Mutating a minibinder against a winged helix-turn-helix regulator

The target is a winged helix-turn-helix transcriptional regulator from Verrucomicrobiae, or possibly one domain of it.

Target sequence: MRSIKKSPIVVTSPPPKQKLSRPALEKVAGIFSAFADATRLSILQELRGGRLSVGELVANLGTSQANISKHLKLLHQAGLLTREREGLQVFYKVSEDSVYEMCQFACKRLNENAQASITEDYFI

Starting minibinder, 68 residues: SPSAEEIIAIKLARFQAILSQIPGDPELLSQLITFLDAEEDDAEPGSEEAQGIRAIREQVEEALAELQ

Predicted complex (target, then binder):
Amino acid sequence: MRSIKKSPIVVTSPPPKQKLSRPALEKVAGIFSAFADATRLSILQELRGGRLSVGELVANLGTSQANISKHLKLLHQAGLLTREREGLQVFYKVSEDSVYEMCQFACKRLNENAQASITEDYFI
Amino acid sequence: SPSAEEIIAIKLARFQAILSQIPGDPELLSQLITFLDAEEDDAEPGSEEAQGIRAIREQVEEALAELQ
């Protein structure tokens, strides 16, 4: 006897997987760590308008090339940026727009806490 | 056929010859440093290729520092 189950609405999340191992948790923490720096958040903010070269990021953010290159490497190694070469220039862009969902979560919490400055409207 | 070490040495010598023809332009040297940094990052860590690219980048960084 086979029964066909027909549900008009099925709203289920996938079953929870087993707990992540310590090494797997460290990989997840590494992604969060890539966001946890004001210079790296500034880089992500600059990239909202599309790709930028390393030189453009240096000029826009007013810090050294060595500092920008260090932060770009960390973001790229975390998979948050991709890069492409044109001649000697290296351009970076976000790997996908969903990268900004982490930034938006934090910004939303800051905006919702009535303690934010009246002059600030957080958005990255 | 050339060994991996010979291929790397040839690429380094060719690159250094090109570098010697680049005028002392800080912006061009800065662009070259960013290019080499990306090449070094893409190479296998600890490889002779990565080490060779790093050596060239450090020479270019020294040259840029001398212009300032």

The target's site includes helical residues Val54, Gln65, Ser69, Lys73 and Gln77, strand residues Arg83, Arg85, Gln89 and Val90, and loop residues Gly87 and Leu88. The binder meets it with its second helix. Below, residues numbered 54 or higher are the target's, and the rest are the binder's.

All structures and effects on binding here are computed, not measured. Each variant is made from, and compared with, the best design so far, called the incumbent.

1. Q: Ala38, in the binder's second helix, rests against the target's Arg83 and Val90 and forms backbone hydrogen bonds with Arg83 and Arg85. What does tyrosine in place of Ala38 do to the predicted strength of the complex? A: It weakens it, and the starting design stays. No reliable binding arrangement emerges, probably because the ring cannot fit where a methyl group sat.

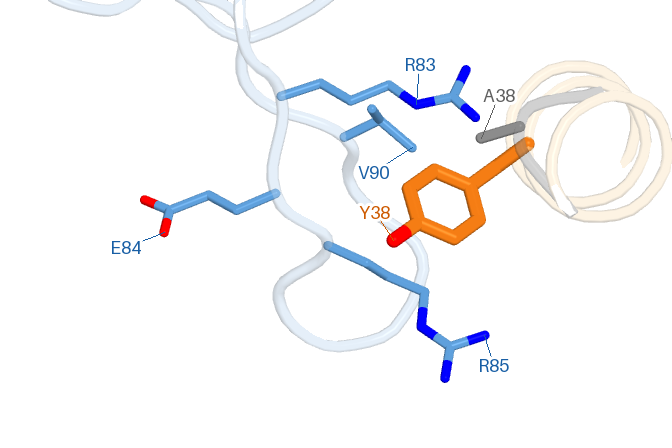
Tyrosine in place of Ala38 near the target's Arg83, Arg85 and Val90, with the old side chain gray, the new one orange and target residues blue. Here and below, any dashes link polar atoms that lie close in one sampled model; only those that persist from model to model count as bonds in the text.

2. Q: Ser30, earlier in that helix, only grazes the target's Gln65. Should threonine in place of Ser30 be considered a predicted downgrade? A: No, essentially a lateral move, and it is not kept. Threonine packs against Gln65, but the extra methyl group apparently adds little.

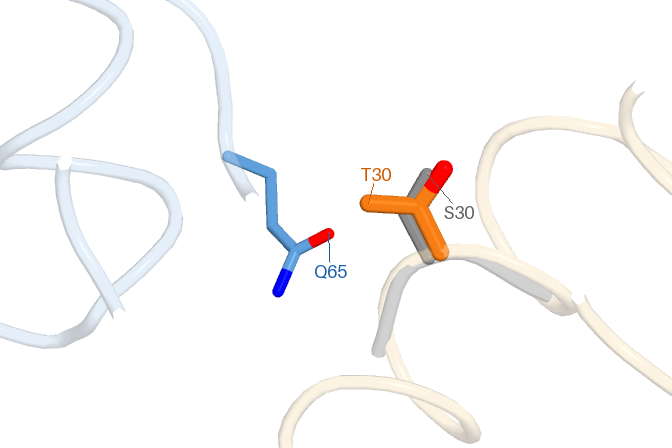
Threonine in place of Ser30, beside the target's Gln65.

3. Q: Phe35, also in the second helix, lies against the target's Arg85 and Leu88. How would you describe the modelled impact of tyrosine in place of Phe35? A: Positive, most likely, and this variant becomes the incumbent. Tyrosine retains both contacts and also reaches Val90. A ring with a polar tip may suit this partly charged, partly hydrophobic surface.

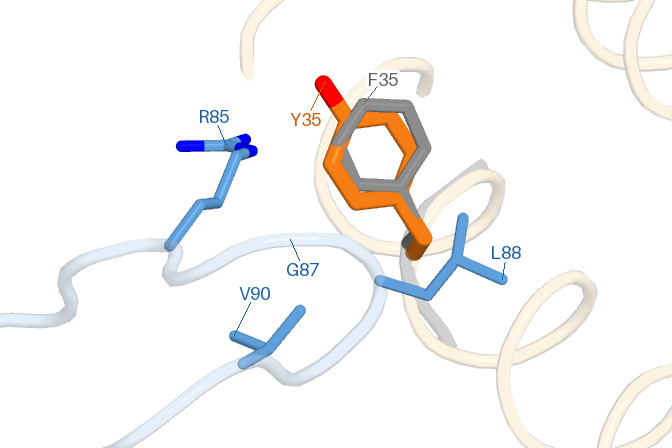
Tyrosine in place of Phe35, with the target's Arg85, Leu88 and Val90.

4. Q: Neighbouring Thr34 packs against the target's Val54 and Gln65. In which direction does aspartate in place of Thr34 shift predicted affinity? A: Sharply upward, and the mutation is carried forward. Aspartate stays against Val54 and hydrogen-bonds to Gln65. Elsewhere, Ser30 gains a hydrogen bond to Gln65 and Gln31 meets Gln89, while Tyr35 loses Val90. The new bonds may help, as may a negative charge facing a site rich in arginine and lysine.

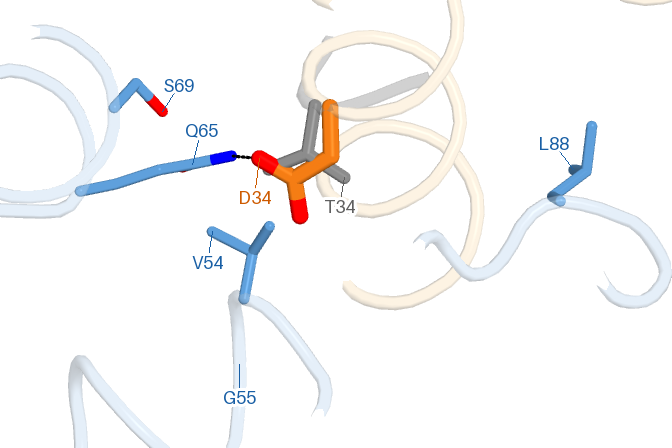
Aspartate in place of Thr34, with the target's Val54, Gln65 and Ser69.

5. Q: Pro23 sits in a binder loop and has no lasting contact with the target. What does glycine in place of Pro23 do to the computed strength of the complex? A: It strengthens it, giving a new incumbent. Glycine makes no steady contact either, so the contacts do not explain the gain. A more flexible loop might let the helices settle better.

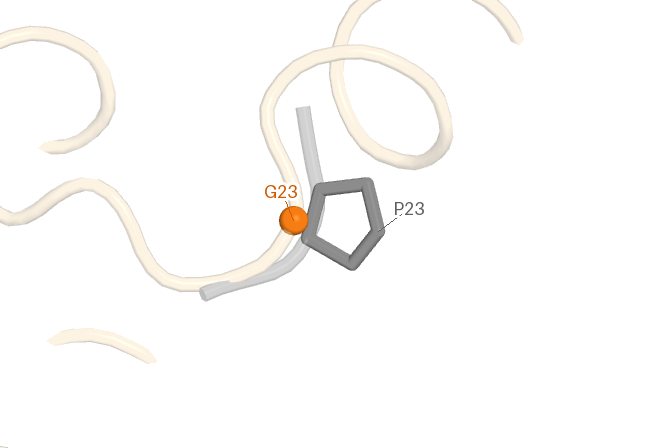
Glycine in place of Pro23, with no target residue near enough to draw.

6. Q: Asp37, in the second helix, forms a salt bridge with the target's Lys73. Is phenylalanine in place of Asp37 expected to be a downgrade? A: No, an upgrade, and it joins the incumbent. The salt bridge is gone, and the ring packs against Ser69 and Lys73. Lysine has a long hydrocarbon stem, and covering it may be worth more than pairing with its charged tip.

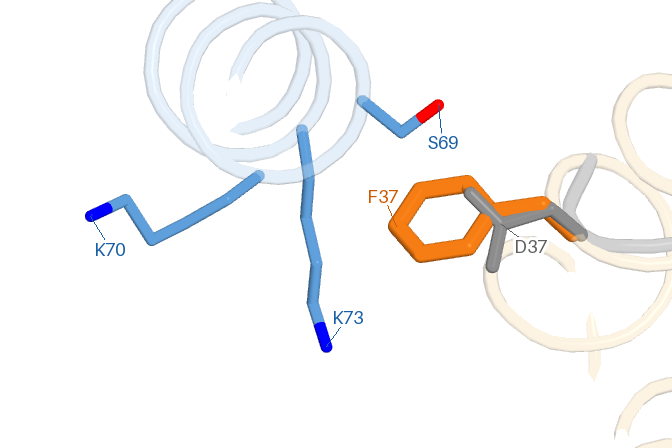
Phenylalanine in place of Asp37, with the target's Ser69, Lys70 and Lys73.

7. Q: Further along the helix, Asp42 forms salt bridges with the target's Arg83 and Arg85. How would you describe the predicted impact of tryptophan in place of Asp42? A: Strongly negative, so Asp42 stays. The binder has no dependable placement on the target. Losing a charge shared by two arginines is a plausible cause, though the added bulk may also matter.

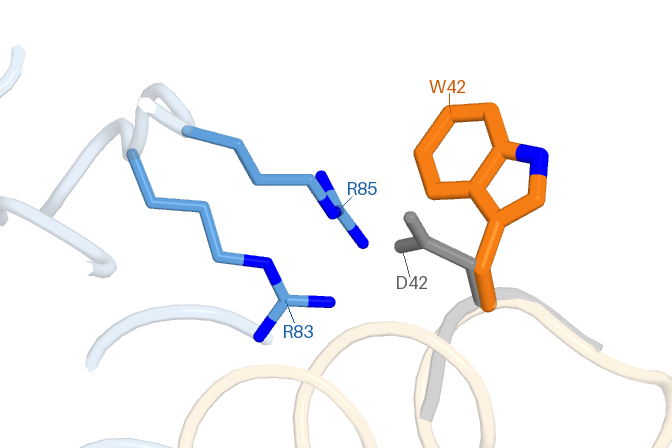
Tryptophan in place of Asp42, overlaid on the incumbent's pose with the target's Arg83 and Arg85.

8. Q: Ser30 now hydrogen-bonds to the target's Gln65 through both backbone and side-chain interactions. Which way does glutamine in place of Ser30 move the expected affinity? A: Downward, and serine is retained. Glutamine touches Gln65 without the hydrogen bonds. It is probably too long to reproduce the close geometry of a small hydroxyl side chain.

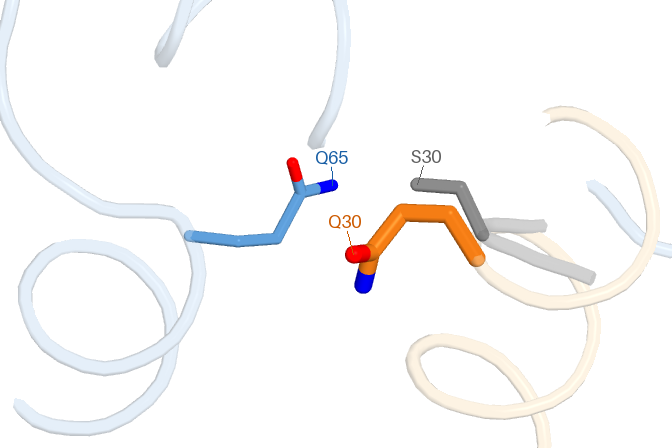
Glutamine in place of Ser30, beside the target's Gln65.

9. Q: Ala38 still sits against the target's Arg83 and Val90, with its backbone bonds to Arg83 and Arg85. What does leucine in place of Ala38 do to the modelled strength of the complex? A: It weakens it greatly, and the variant is dropped. The position of the binder becomes uncertain. Even a hydrophobic side chain smaller than tyrosine seems too big here.

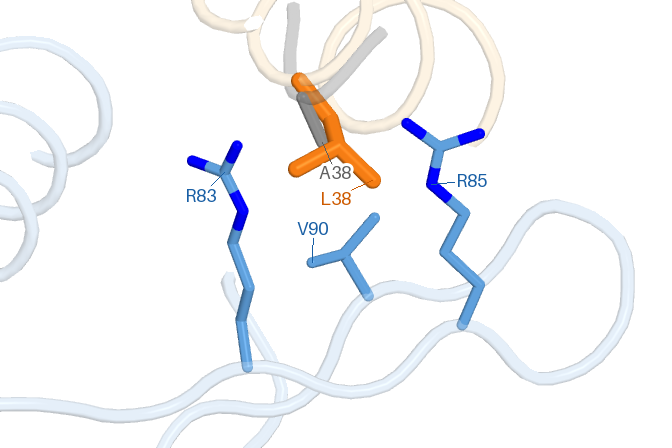
Leucine in place of Ala38, with the target's Arg83, Arg85 and Val90.

10. Q: Ile18, in the binder's first helix, brushes the target's Leu88. Should leucine in place of Ile18 count as a predicted downgrade? A: No, the two are about level, and the incumbent stands. Leucine is just as marginal a contact for Leu88, so exchanging these similar side chains probably changes little.

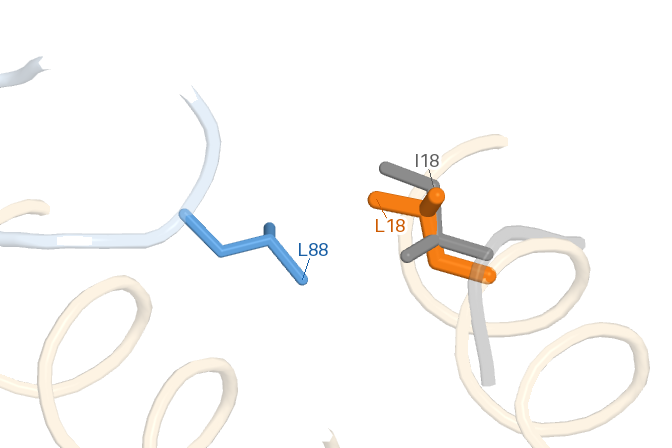
Leucine in place of Ile18, near the target's Leu88.

11. Q: Leu32, in the second helix, makes only slight contact with the target's Leu88. How would you describe the computed impact of phenylalanine in place of Leu32? A: Negligible, most likely, and it is not adopted. Both the new ring and the binder's Ile22 pack against Leu88, yet more coverage of this loop residue brings no evident benefit.

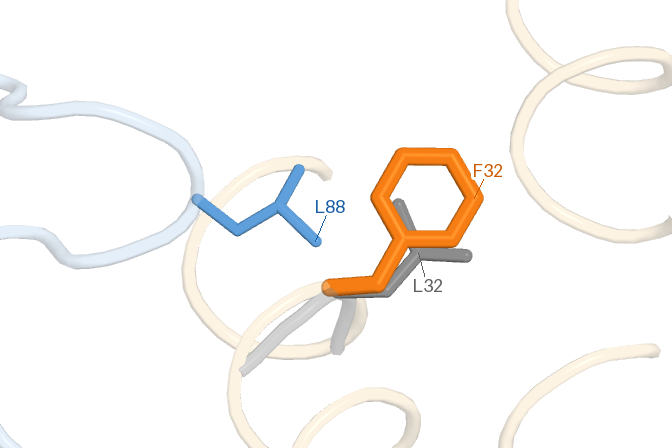
Phenylalanine in place of Leu32, near the target's Leu88.

12. Q: Tyr35 rests on the target's Arg85 and Leu88. In which direction does arginine in place of Tyr35 shift predicted affinity? A: Steeply downward, so tyrosine remains. The binder shifts on the target. The new arginine touches Arg85 and hydrogen-bonds to the backbone of Gly87, but no longer packs on Leu88. Repulsion between the two arginines and loss of the aromatic ring probably outweigh the new bond.

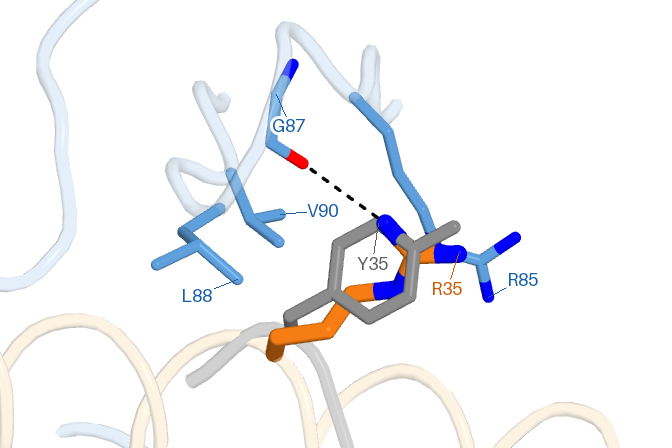
Arginine in place of Tyr35, with the target's Arg85, Gly87 and Leu88.

13. Q: Glu39, in the second helix, forms a salt bridge with the target's Arg85. What does aspartate in place of Glu39 do to the expected strength of the complex? A: It weakens it severely, and glutamate stays. No trustworthy arrangement is found. The charge is unchanged, so the shorter side chain may fail to reach Arg85; aspartate is also less favorable in a helix.

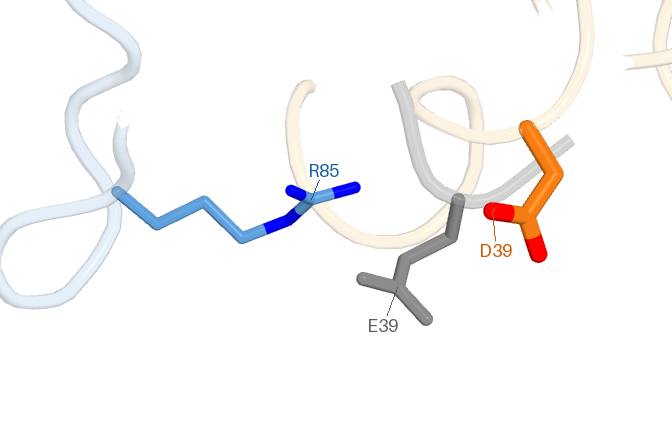
Aspartate in place of Glu39, overlaid on the incumbent's pose with the target's Arg85.

14. Q: Ile33, in the same helix, just skims the target's Gln65. Is serine in place of Ile33 a predicted downgrade? A: Yes, and it is set aside. Serine also skims Gln65, and Tyr35 regains Val90, so the contacts do not account for the loss. Isoleucine may help support the binder's own fold.

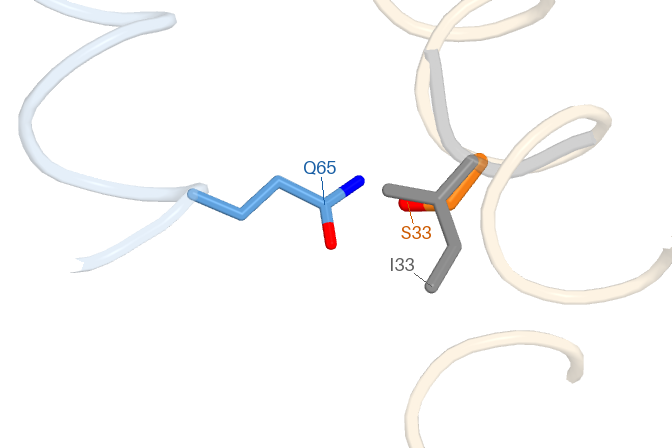
Serine in place of Ile33, near the target's Gln65.

15. Q: Ala38 lies close to the target's Arg83, Arg85 and Val90. How would you describe the modelled impact of arginine in place of Ala38? A: Strongly negative, and alanine is kept. As with tyrosine and leucine, there is no convincing bound arrangement. Size is the likely common cause, here perhaps compounded by a positive charge beside two arginines.

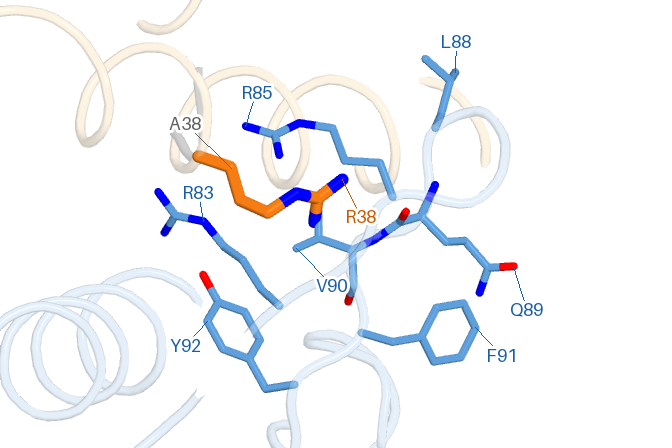
Arginine in place of Ala38, overlaid on the incumbent's pose with target residues including Arg83, Arg85 and Val90.

16. Q: Asp34 packs against the target's Val54 and hydrogen-bonds to Gln65. Which way does asparagine in place of Asp34 move predicted affinity? A: Downward, leaving the incumbent unchanged. Asparagine keeps both interactions and adds packing on Gln65, while Tyr35 again reaches Val90. Since shape and hydrogen bonding are largely preserved, aspartate's advantage probably lies in its negative charge.

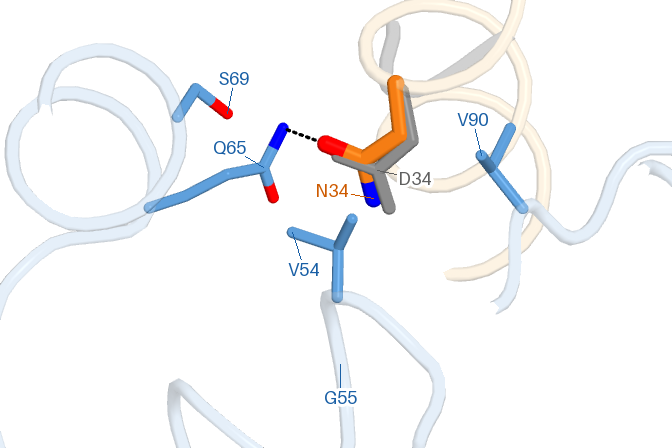
Asparagine in place of Asp34, with the target's Val54, Gln65 and Ser69.

The best design carries glycine in place of Pro23, aspartate in place of Thr34, tyrosine in place of Phe35 and phenylalanine in place of Asp37. It is predicted to bind far better than the start, with a confidently modelled interface.

Final sequence: SPSAEEIIAIKLARFQAILSQIGGDPELLSQLIDYLFAEEDDAEPGSEEAQGIRAIREQVEEALAELQ

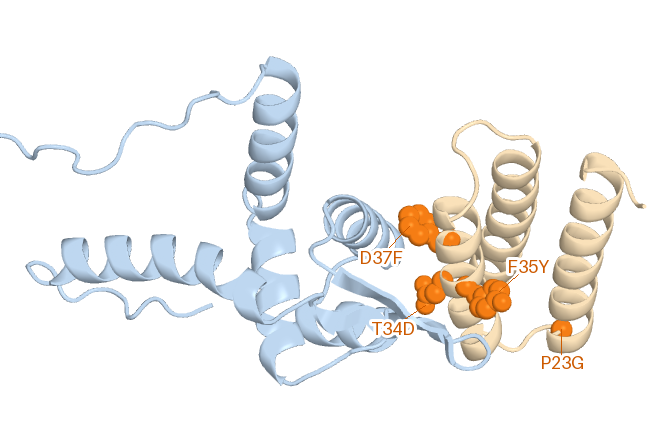
The whole final complex, with the target pale blue, the binder pale orange and side chains that differ from the start as orange spheres.

For this target, the predictions favor a helix with alanine at binder position 38, close against the target's Arg83 and Val90, and acidic residues around it. Glu39 pairs with Arg85, and Asp42 with both arginines. Asp41, never mutated, pairs with Arg83, hydrogen-bonds to Gln77 and touches Lys73. At the target's Gln65, the predictions favor a small hydroxyl side chain at position 30 and, especially, aspartate at 34. Aromatic rings suit two positions: tyrosine at 35, against Arg85 and Leu88, and phenylalanine at 37, against Ser69 and Lys73. Glycine at 23 and isoleucine at 33 are preferred despite little or no target contact.

The changes to avoid, by these predictions, are bulk at 38, positive charge at 35, a shorter acid at 39, a large neutral residue at 42, a long side chain at 30 and loss of the charge at 34. Extra packing on the target's Leu88 or Val90 does not by itself signal a better design.